# Varying a minibinder against translation initiation factor IF-3

The starting design was a 92-residue minibinder that lay across bacterial translation initiation factor IF-3, pairing two of its strands with strands of the target.

Target: MRVIGPDGTQYGVIPTDEALNRARDAGLDLVEVAPNEKPPVCRIMDFGKYKYEKSKKAGGKTHQTKTKEIRLRPKTGDHDVETKVRQAIGFLKHKDKVQVSVIFRGREMAHVDEGRRVMESVLQELAEYSKIEQPPLQQGKKMIAMVAPK

Starting binder: SPRIMRPLEITVDKELAEEIADMFDELEDETDVGFDIILSREGGETTVDAFLSSRDREELRRVFEEAKRQAFELIRERGLDPSEQEPFQVLN

Backbone model:
């Protein structure tokens, strides 16, 4: 794959494993930006930052609160929960509301207690940054809570 | 484990966005491709940001095209034109 570094450095055509190692060593994402090229073109970037900067420049509107939804499952592991919490904290610091959704699919409906524990863990970690606007409520196959920035 | 990531972005109304996100969850259950999904609601529009990831570039490509195809099918079923979606592009 052809790889472009975070500062625009052209690494040329390198093996996928080398590209992934470079992204990991930089603490960044390896993103396919031209997947249909031969060879495919990838860029090492902080994709979350890229989206944030793009959204800020594209918006001509001020004072519009967005609602972000993060989605979890009853069996979401601790590492993935931490990742979702970090995303939600970022949204709250940006003055957005956050909907926290625990999604129950198929036989996971037998695991409501596990889903509740995941929801409570997320809300506890968000408590420093938020107020509960709507406490957790089961709505069909989803358990939903809404938090707003303090 | 390091994975290749490919973003898919779709902006529609809230109800259709939730239906698309549910379909993406089903694709994740049926494949080895990871989906990290964020919904952003502003006004009457909701943006579905799906970050697909895999170690297998060929599988990532196939599942990405299937995810896009099914999302566009849901958009068409609502009488909407999926060609109005702006695909992810990073300027060179």
């Amino acid at each position: 794959m052809r790889v472009i570094g975070p500062d625009g450095t052209q690494y040329g055509v390198i093996p996928t494993d080398e590209a992934l190692n470079r992204a990991r060593d930089a603490g960044l994402d390896l993103v396919e930006v031209a997947p249909n090229e031969k060879p495919p073109v990838c860029r090492i970037m902080d994709f979350g930052k890229y989206k944030y900067e793009k959204s800020k420049k594209a918006g001509g509107k001020t004072h519009q609160t967005k609602t972000k939804e993060i989605r979890l499952r009853p069996k979401t592991g601790d590492h993935d929960v931490e990742t979702k919490v970090r995303q939600a904290i970022g949204f709250l610091k940006h003055k957005d509301k956050v909907q926290v959704s625990v999604i129950f699919r198929g036989r996971e409906m037998a695991h409501v207690d596990e889903g509740r524990r995941v929801m409570e863990s997320v809300l506890q970690e968000l408590a420093e940054y938020s107020k509960i606007e709507q406490p957790p409520l089961q709505q069909g196959k989803k358990m939903i809570a809404m938090v707003a920035p303090k | 484990s390091p994975r290749i990531m490919r973003p898919l972005e779709i902006t529609v109304d809230k109800e259709l966005a939730e239906e698309i996100a549910d379909m993406f969850d089903e694709l994740e259950d049926e494949t080895d491709v990871g989906f990290d999904i964020i919904l952003s609601r502003e006004g009457g529009e909701t943006t579905v940001d799906a970050f697909l990831s895999s170690r297998d570039r060929e599988e990532l490509r196939r599942v990405f095209e299937e995810a896009k195809r099914q999302a566009f099918e849901l958009i068409r079923e609502r009488g909407l034109d999926p060609s109005e979606q702006e695909p992810f592009q990073v300027l060179n």

On the binder's first strand, M5 made backbone hydrogen bonds to target L30 and E32. On its second, L39 and R41 did the same with target E69 and T67. Acidic residues on its first helix faced target R71, R73 and R105. All structures and binding outcomes here were computed, not measured. Below, changed residues are the binder's, and their contact partners are the target's.

## L60F and Q89M

L60, in the second helix, grazed E32, while loop residue Q89 hydrogen-bonded to Y50 through backbone. The mutant was predicted to bind about as well as the start, which remained the current lead. F60 found no steady partner and M89 paired its backbone with E32. The pose shifted, trading first-strand contacts for C-terminal ones.

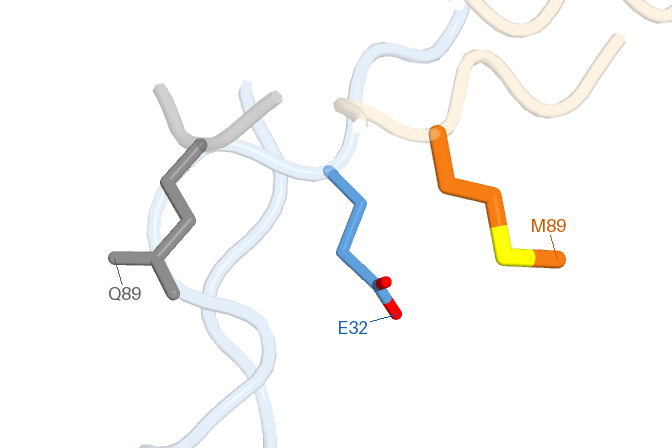
Q89M near target E32, with the old binder laid onto the new pose, the old side chain gray, the new orange and the target blue. Only one of the repeated predictions is pictured each time, with dashes for its possible hydrogen bonds; the text follows the consensus of the predictions, so the two can differ.

## R6L and D36N

R6, on the first strand, rested against P35. D36, on the second, formed a salt bridge with K84 and a hydrogen bond with Q87. The changes were predicted to stabilize the complex, and this mutant became the current lead. L6 still touched P35, N36 hydrogen-bonded to K84, and binder I38 gained contact with target I70. The second strand may have seated better, though neither change could be credited alone.

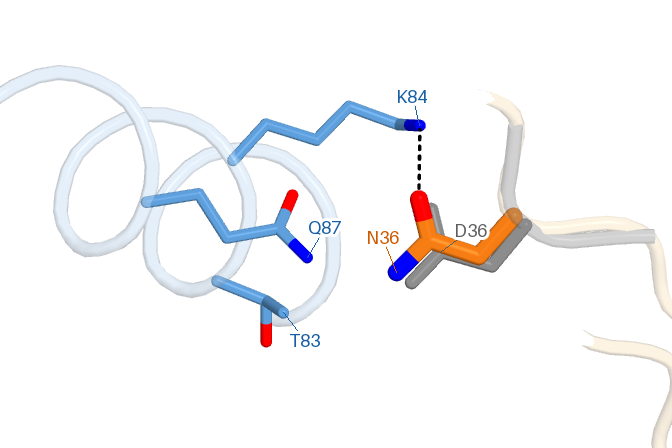
D36N with target T83, K84 and Q87.

## D22E and F88Y

D22, in the first helix, made a salt bridge with R71, and loop residue F88 had no steady partner. Predicted affinity improved, so both changes were carried into the current lead. E22 only brushed R71, but Y88 lay against P35 and hydrogen-bonded to the E32 backbone. Its hydroxyl plausibly anchored the loop, although it was not tested separately.

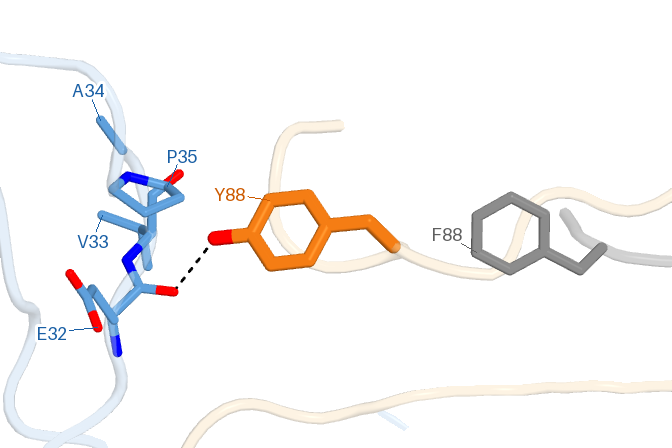
F88Y with target E32, V33, A34 and P35, the old binder laid onto the new pose.

## V90L and L91Y

In the C-terminal loop, V90 skimmed V33 and Y50, and L91 leaned on V33. The modelled effect on binding was neutral, and neither change was kept. L90 settled against V33, F47 and Y50, while Y91 nearly lost V33, perhaps cancelling the gain. Binder E18 also acquired salt bridges to target R71 and K142, but these recurred in unrelated mutants and explained little.

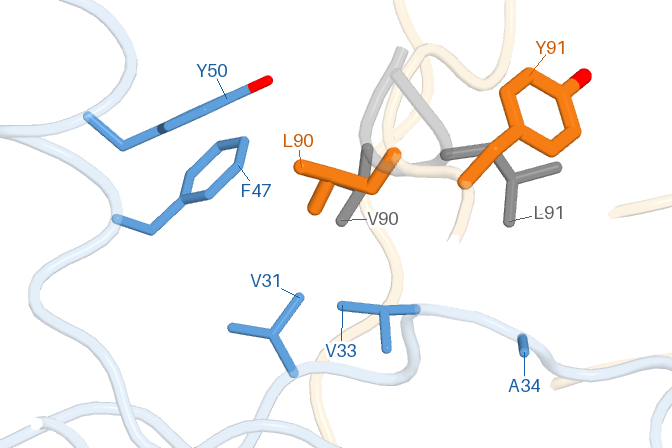
V90L and L91Y with target V31, V33, A34, F47 and Y50.

## L6H and I37W

L6 now sat against E32, and second-strand I37 against R71. The computed strength of binding shrank sharply, and the mutant was dropped. H6 touched E32 and P35, and W37 stayed on R71, but binder I38 lost target I70. The bulky indole may have disturbed its neighbor, though histidine could also have contributed.

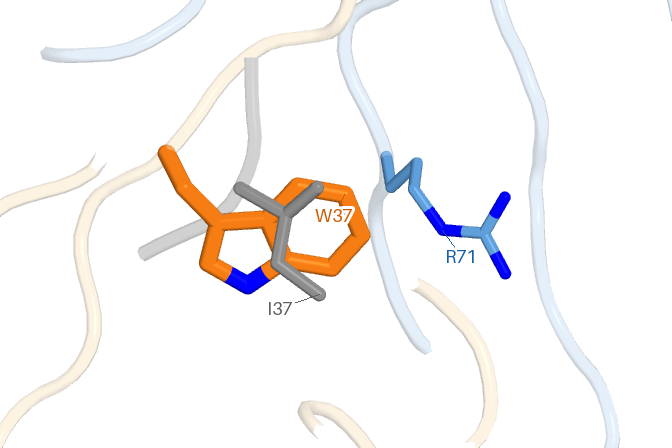
I37W with target R71.

## D25E and Q89I

First-helix D25 formed a salt bridge with R71 and touched R105, while Q89 now hydrogen-bonded to K54. The prediction was that these changes left binding much as it was, so the current lead stood. E25 kept the salt bridge, probably the important part, and I89 exchanged the hydrogen bond for contact with Y50.

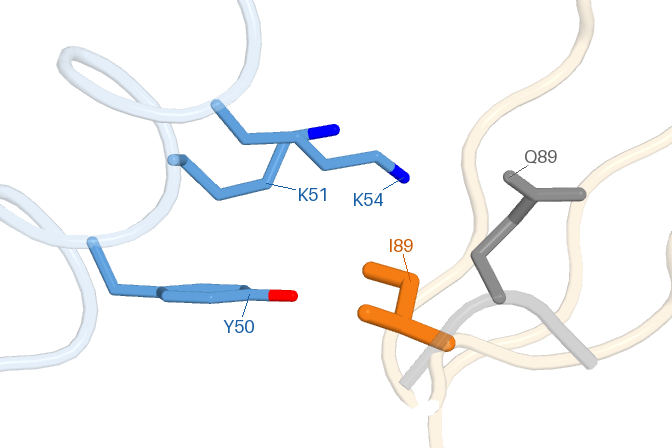
Q89I with target Y50, K51 and K54.

## D29Y and F51L

First-helix D29 made salt bridges with R73 and R105, and third-strand F51 lay against F47. This mutant was expected to bind about as tightly as the current lead and did not replace it. Y29 rested on R105, and L51 still reached F47. Aromatic contact with arginine may have offset the lost salt bridges.

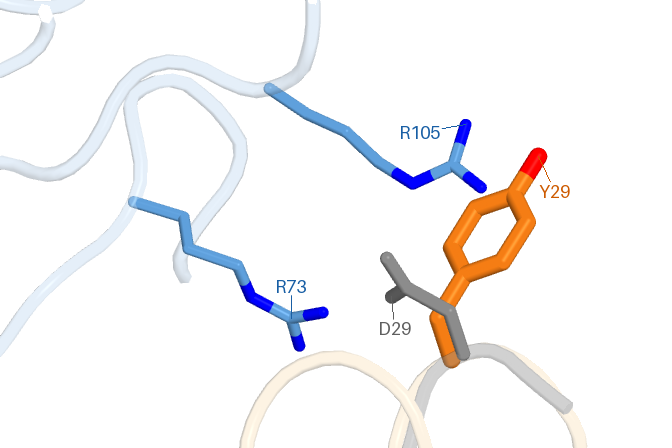
D29Y with target R73 and R105.

## E18Q and R57L

First-helix E18 had no steady partner in the current lead. Second-helix R57 formed a salt bridge with E32, hydrogen-bonded to the P35 backbone and touched P40. The pair destabilized the modelled complex and was discarded. Q18 hydrogen-bonded to E69 and K142, but L57 merely grazed T16. Losing the arginine's polar network was the likelier cause.

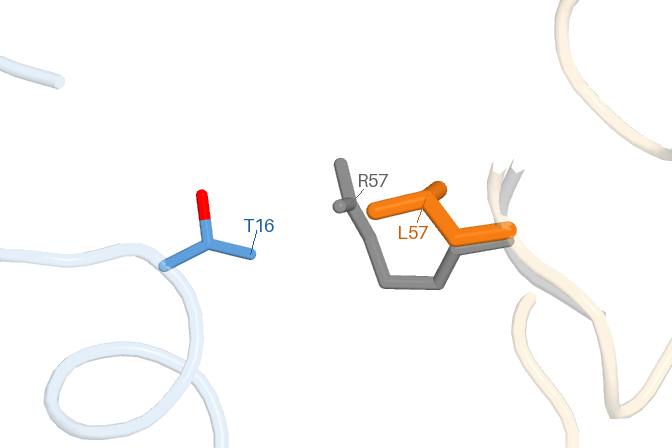
R57L with target T16, the old binder laid onto the new pose.

## I38H and R57F

Second-strand I38 nestled against I70, Q87 and F91, while R57 held E32, P35 and P40. Predicted affinity declined steeply, and neither change was retained. The binder could not be placed reliably, leaving no contacts to interpret. Putting polar histidine on a largely hydrophobic patch and removing the arginine were both plausible causes.

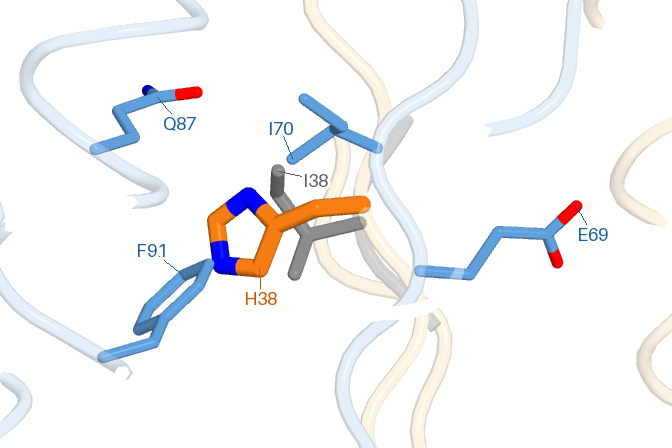
I38H with target E69, I70, Q87 and F91.

## I37Y and F51Y

I37 touched R71, and F51 touched F47. The computed effect on binding was strongly negative, so the current lead stayed. Both tyrosines kept those partners, but binder D25 lost its salt bridge to target R71, and binder N36 its hydrogen bond to target Q87. As with tryptophan, a large ring at 37 may have crowded the site, though Y51 was not ruled out.

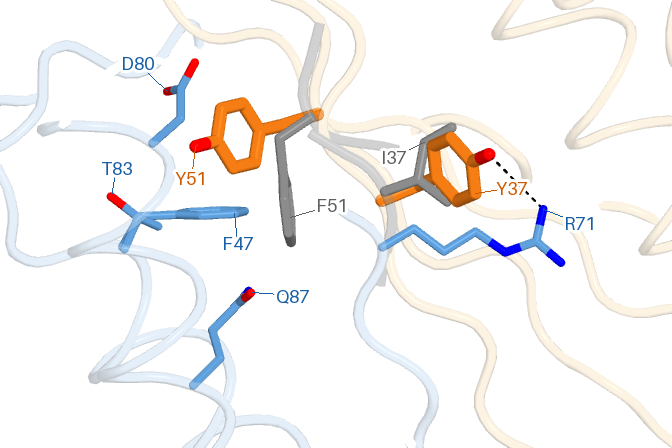
I37Y and F51Y with target F47, R71, D80, T83 and Q87.

## R3W and L39R

R3, in the N-terminal loop, brushed L20 and L30. L39 lay against E69 and paired with its backbone. The predicted strength of binding fell drastically, and the mutant was set aside. No trustworthy pose emerged, so contacts could not explain the loss.

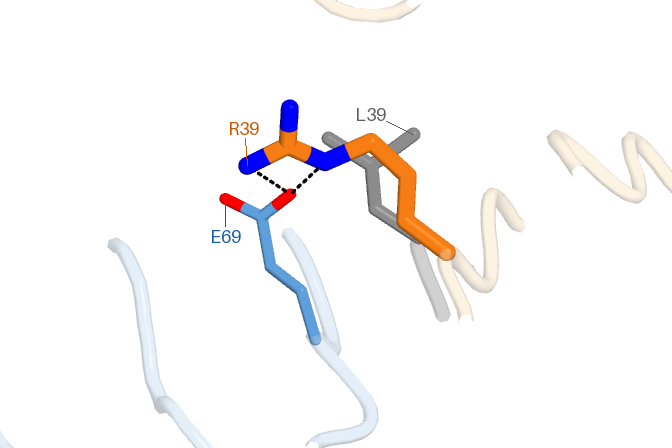
L39R with target E69.

## E22Q and L39R

E22 made only glancing contact with R71, while L39 sat on E69. The model suggested much weaker binding, and the changes were dropped. Q22 skimmed R71 and R105. R39 kept the backbone pairing and added a salt bridge to E69, but brought its charge close to R71 and K142. Repulsion there could account for both L39R mutants.

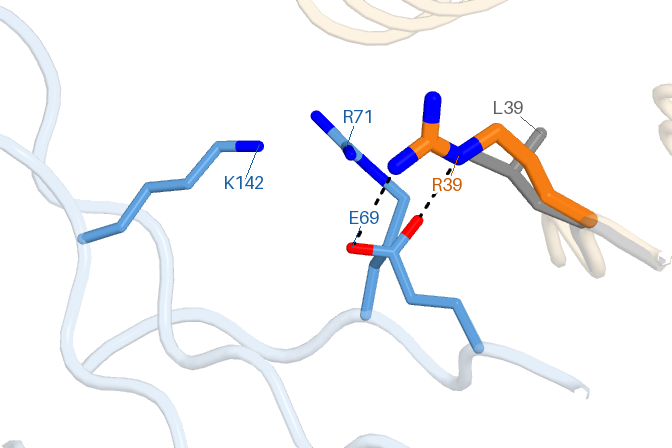
L39R with target E69, R71 and K142.

## I37L and R61E

I37 rested on R71. Second-helix R61 touched P35 and hydrogen-bonded to its backbone and to target N36. The mutant was predicted to bind as well as the current lead, which was retained. L37 kept R71, suggesting that a similarly sized aliphatic residue fitted. E61 still touched P35 but approached the like-charged E32, which lost its salt bridge to binder R57. The contacts did not explain why this cost so little.

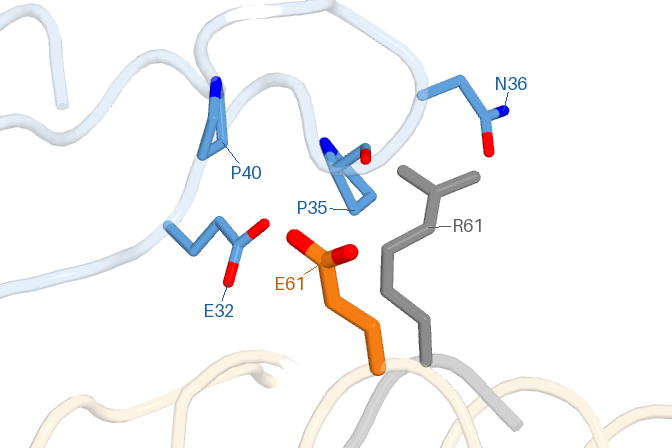
R61E with target E32, P35, N36 and P40.

## P7M and L39N

First-strand P7 lay against V31 and F47, and L39 against E69. The changes were computed to destabilize the complex and were not kept. M7 held only F47, which binder M5 lost. N39 preserved the backbone pairing and hydrogen-bonded to E69. As with arginine, a polar bond seemed a poor substitute for leucine, though losing the rigid proline may also have mattered.

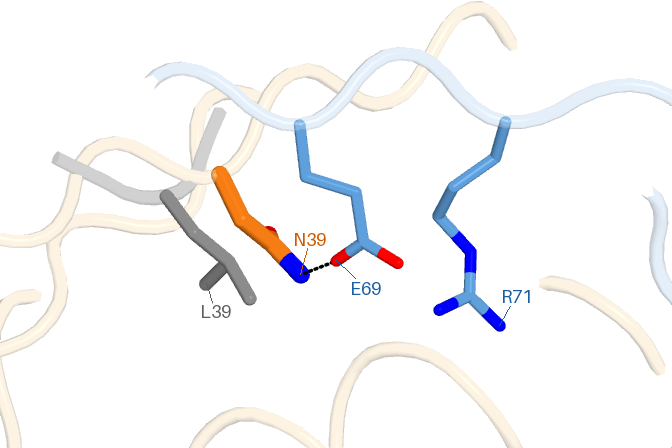
L39N with target E69 and R71.

## L6R and N36D

L6 touched E32, and N36 now hydrogen-bonded to Q87. These changes restored the starting residues. Predicted affinity dropped sharply, and the current lead stood. R6 and D36 made salt bridges with E32 and K84, respectively, yet binder I38 lost target I70 and binder R61 lost target P35. The uncharged pair apparently allowed a closer fit.

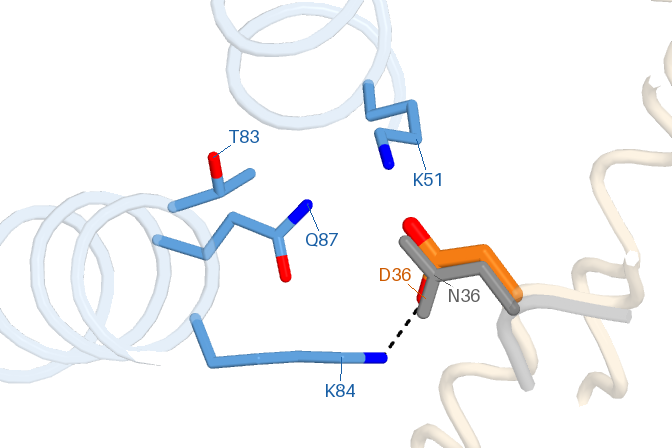
N36D with target K51, T83, K84 and Q87.

## M5W and R41L

M5 touched D29, V31 and F47 alongside its backbone pairing. R41 lay against T67 and paired with its backbone. The predicted effect on binding was heavily negative, and both changes were discarded. W5 kept methionine's contacts, but binder P7 lost target V31 and F47, perhaps displaced by the indole. L41 retained only the backbone pairing, which may have added to the loss.

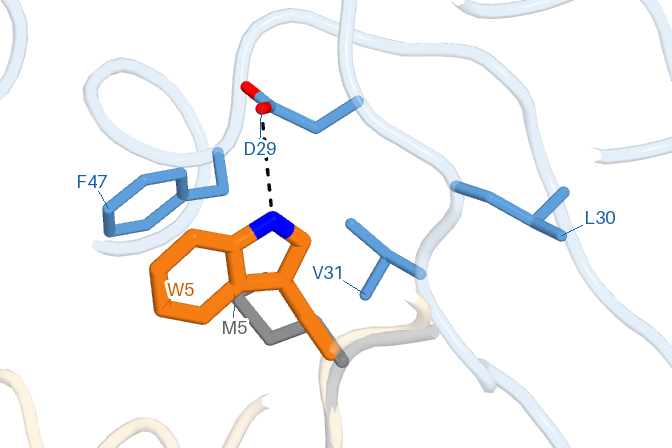
M5W with target D29, L30, V31 and F47.

## F35R and E42D

On the second strand, F35 grazed K84, and E42 lay against K66 and formed a salt bridge with it. The modelled strength of binding persisted, leaving the current lead in place. R35 likewise just brushed K84, and the shorter D42 touched K66 without the salt bridge. Both positions seemed peripheral.

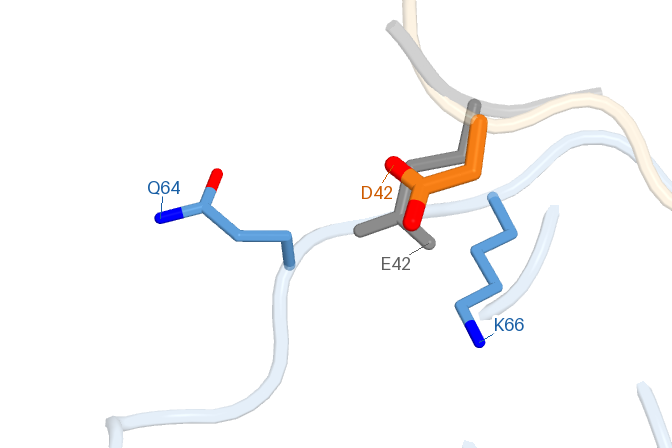
E42D with target Q64 and K66.

## What the predictions favor

The best design carried R6L, D36N, D22E and F88Y. It was predicted to bind better than the start, with a confidently modelled interface.

Final binder: SPRIMLPLEITVDKELAEEIAEMFDELEDETDVGFNIILSREGGETTVDAFLSSRDREELRRVFEEAKRQAFELIRERGLDPSEQEPYQVLN

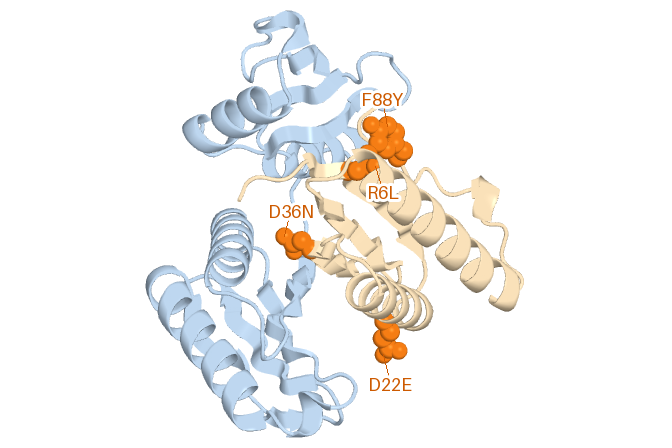
The final complex, with the target pale blue, the binder pale orange and side chains differing from the start as orange spheres.

Because changes came in pairs, preferences at single positions remain inferences. The predictions favor backbone pairing at both target edges, L30 and E32 on one side and T67 and E69 on the other, backed by moderately sized hydrophobic side chains. These were binder M5 and P7 against target V31 and F47, and binder I37, I38 and L39 against target R71, the I70/F91 patch and E69, respectively.

Around that core, the predictions favor binder L6 together with N36, an acid at 25 for target R71, arginine at 57 for target E32 and P35, and probably tyrosine at 88 to reach the target's E32 backbone. Binder positions 29, 35, 42, 61 and 89 to 91 looked tolerant. The changes to avoid are large aromatics at binder positions 5 and 37, polar residues at 38 and 39, hydrophobic replacements for R57, and a return to the charged pair at 6 and 36, despite its salt bridges.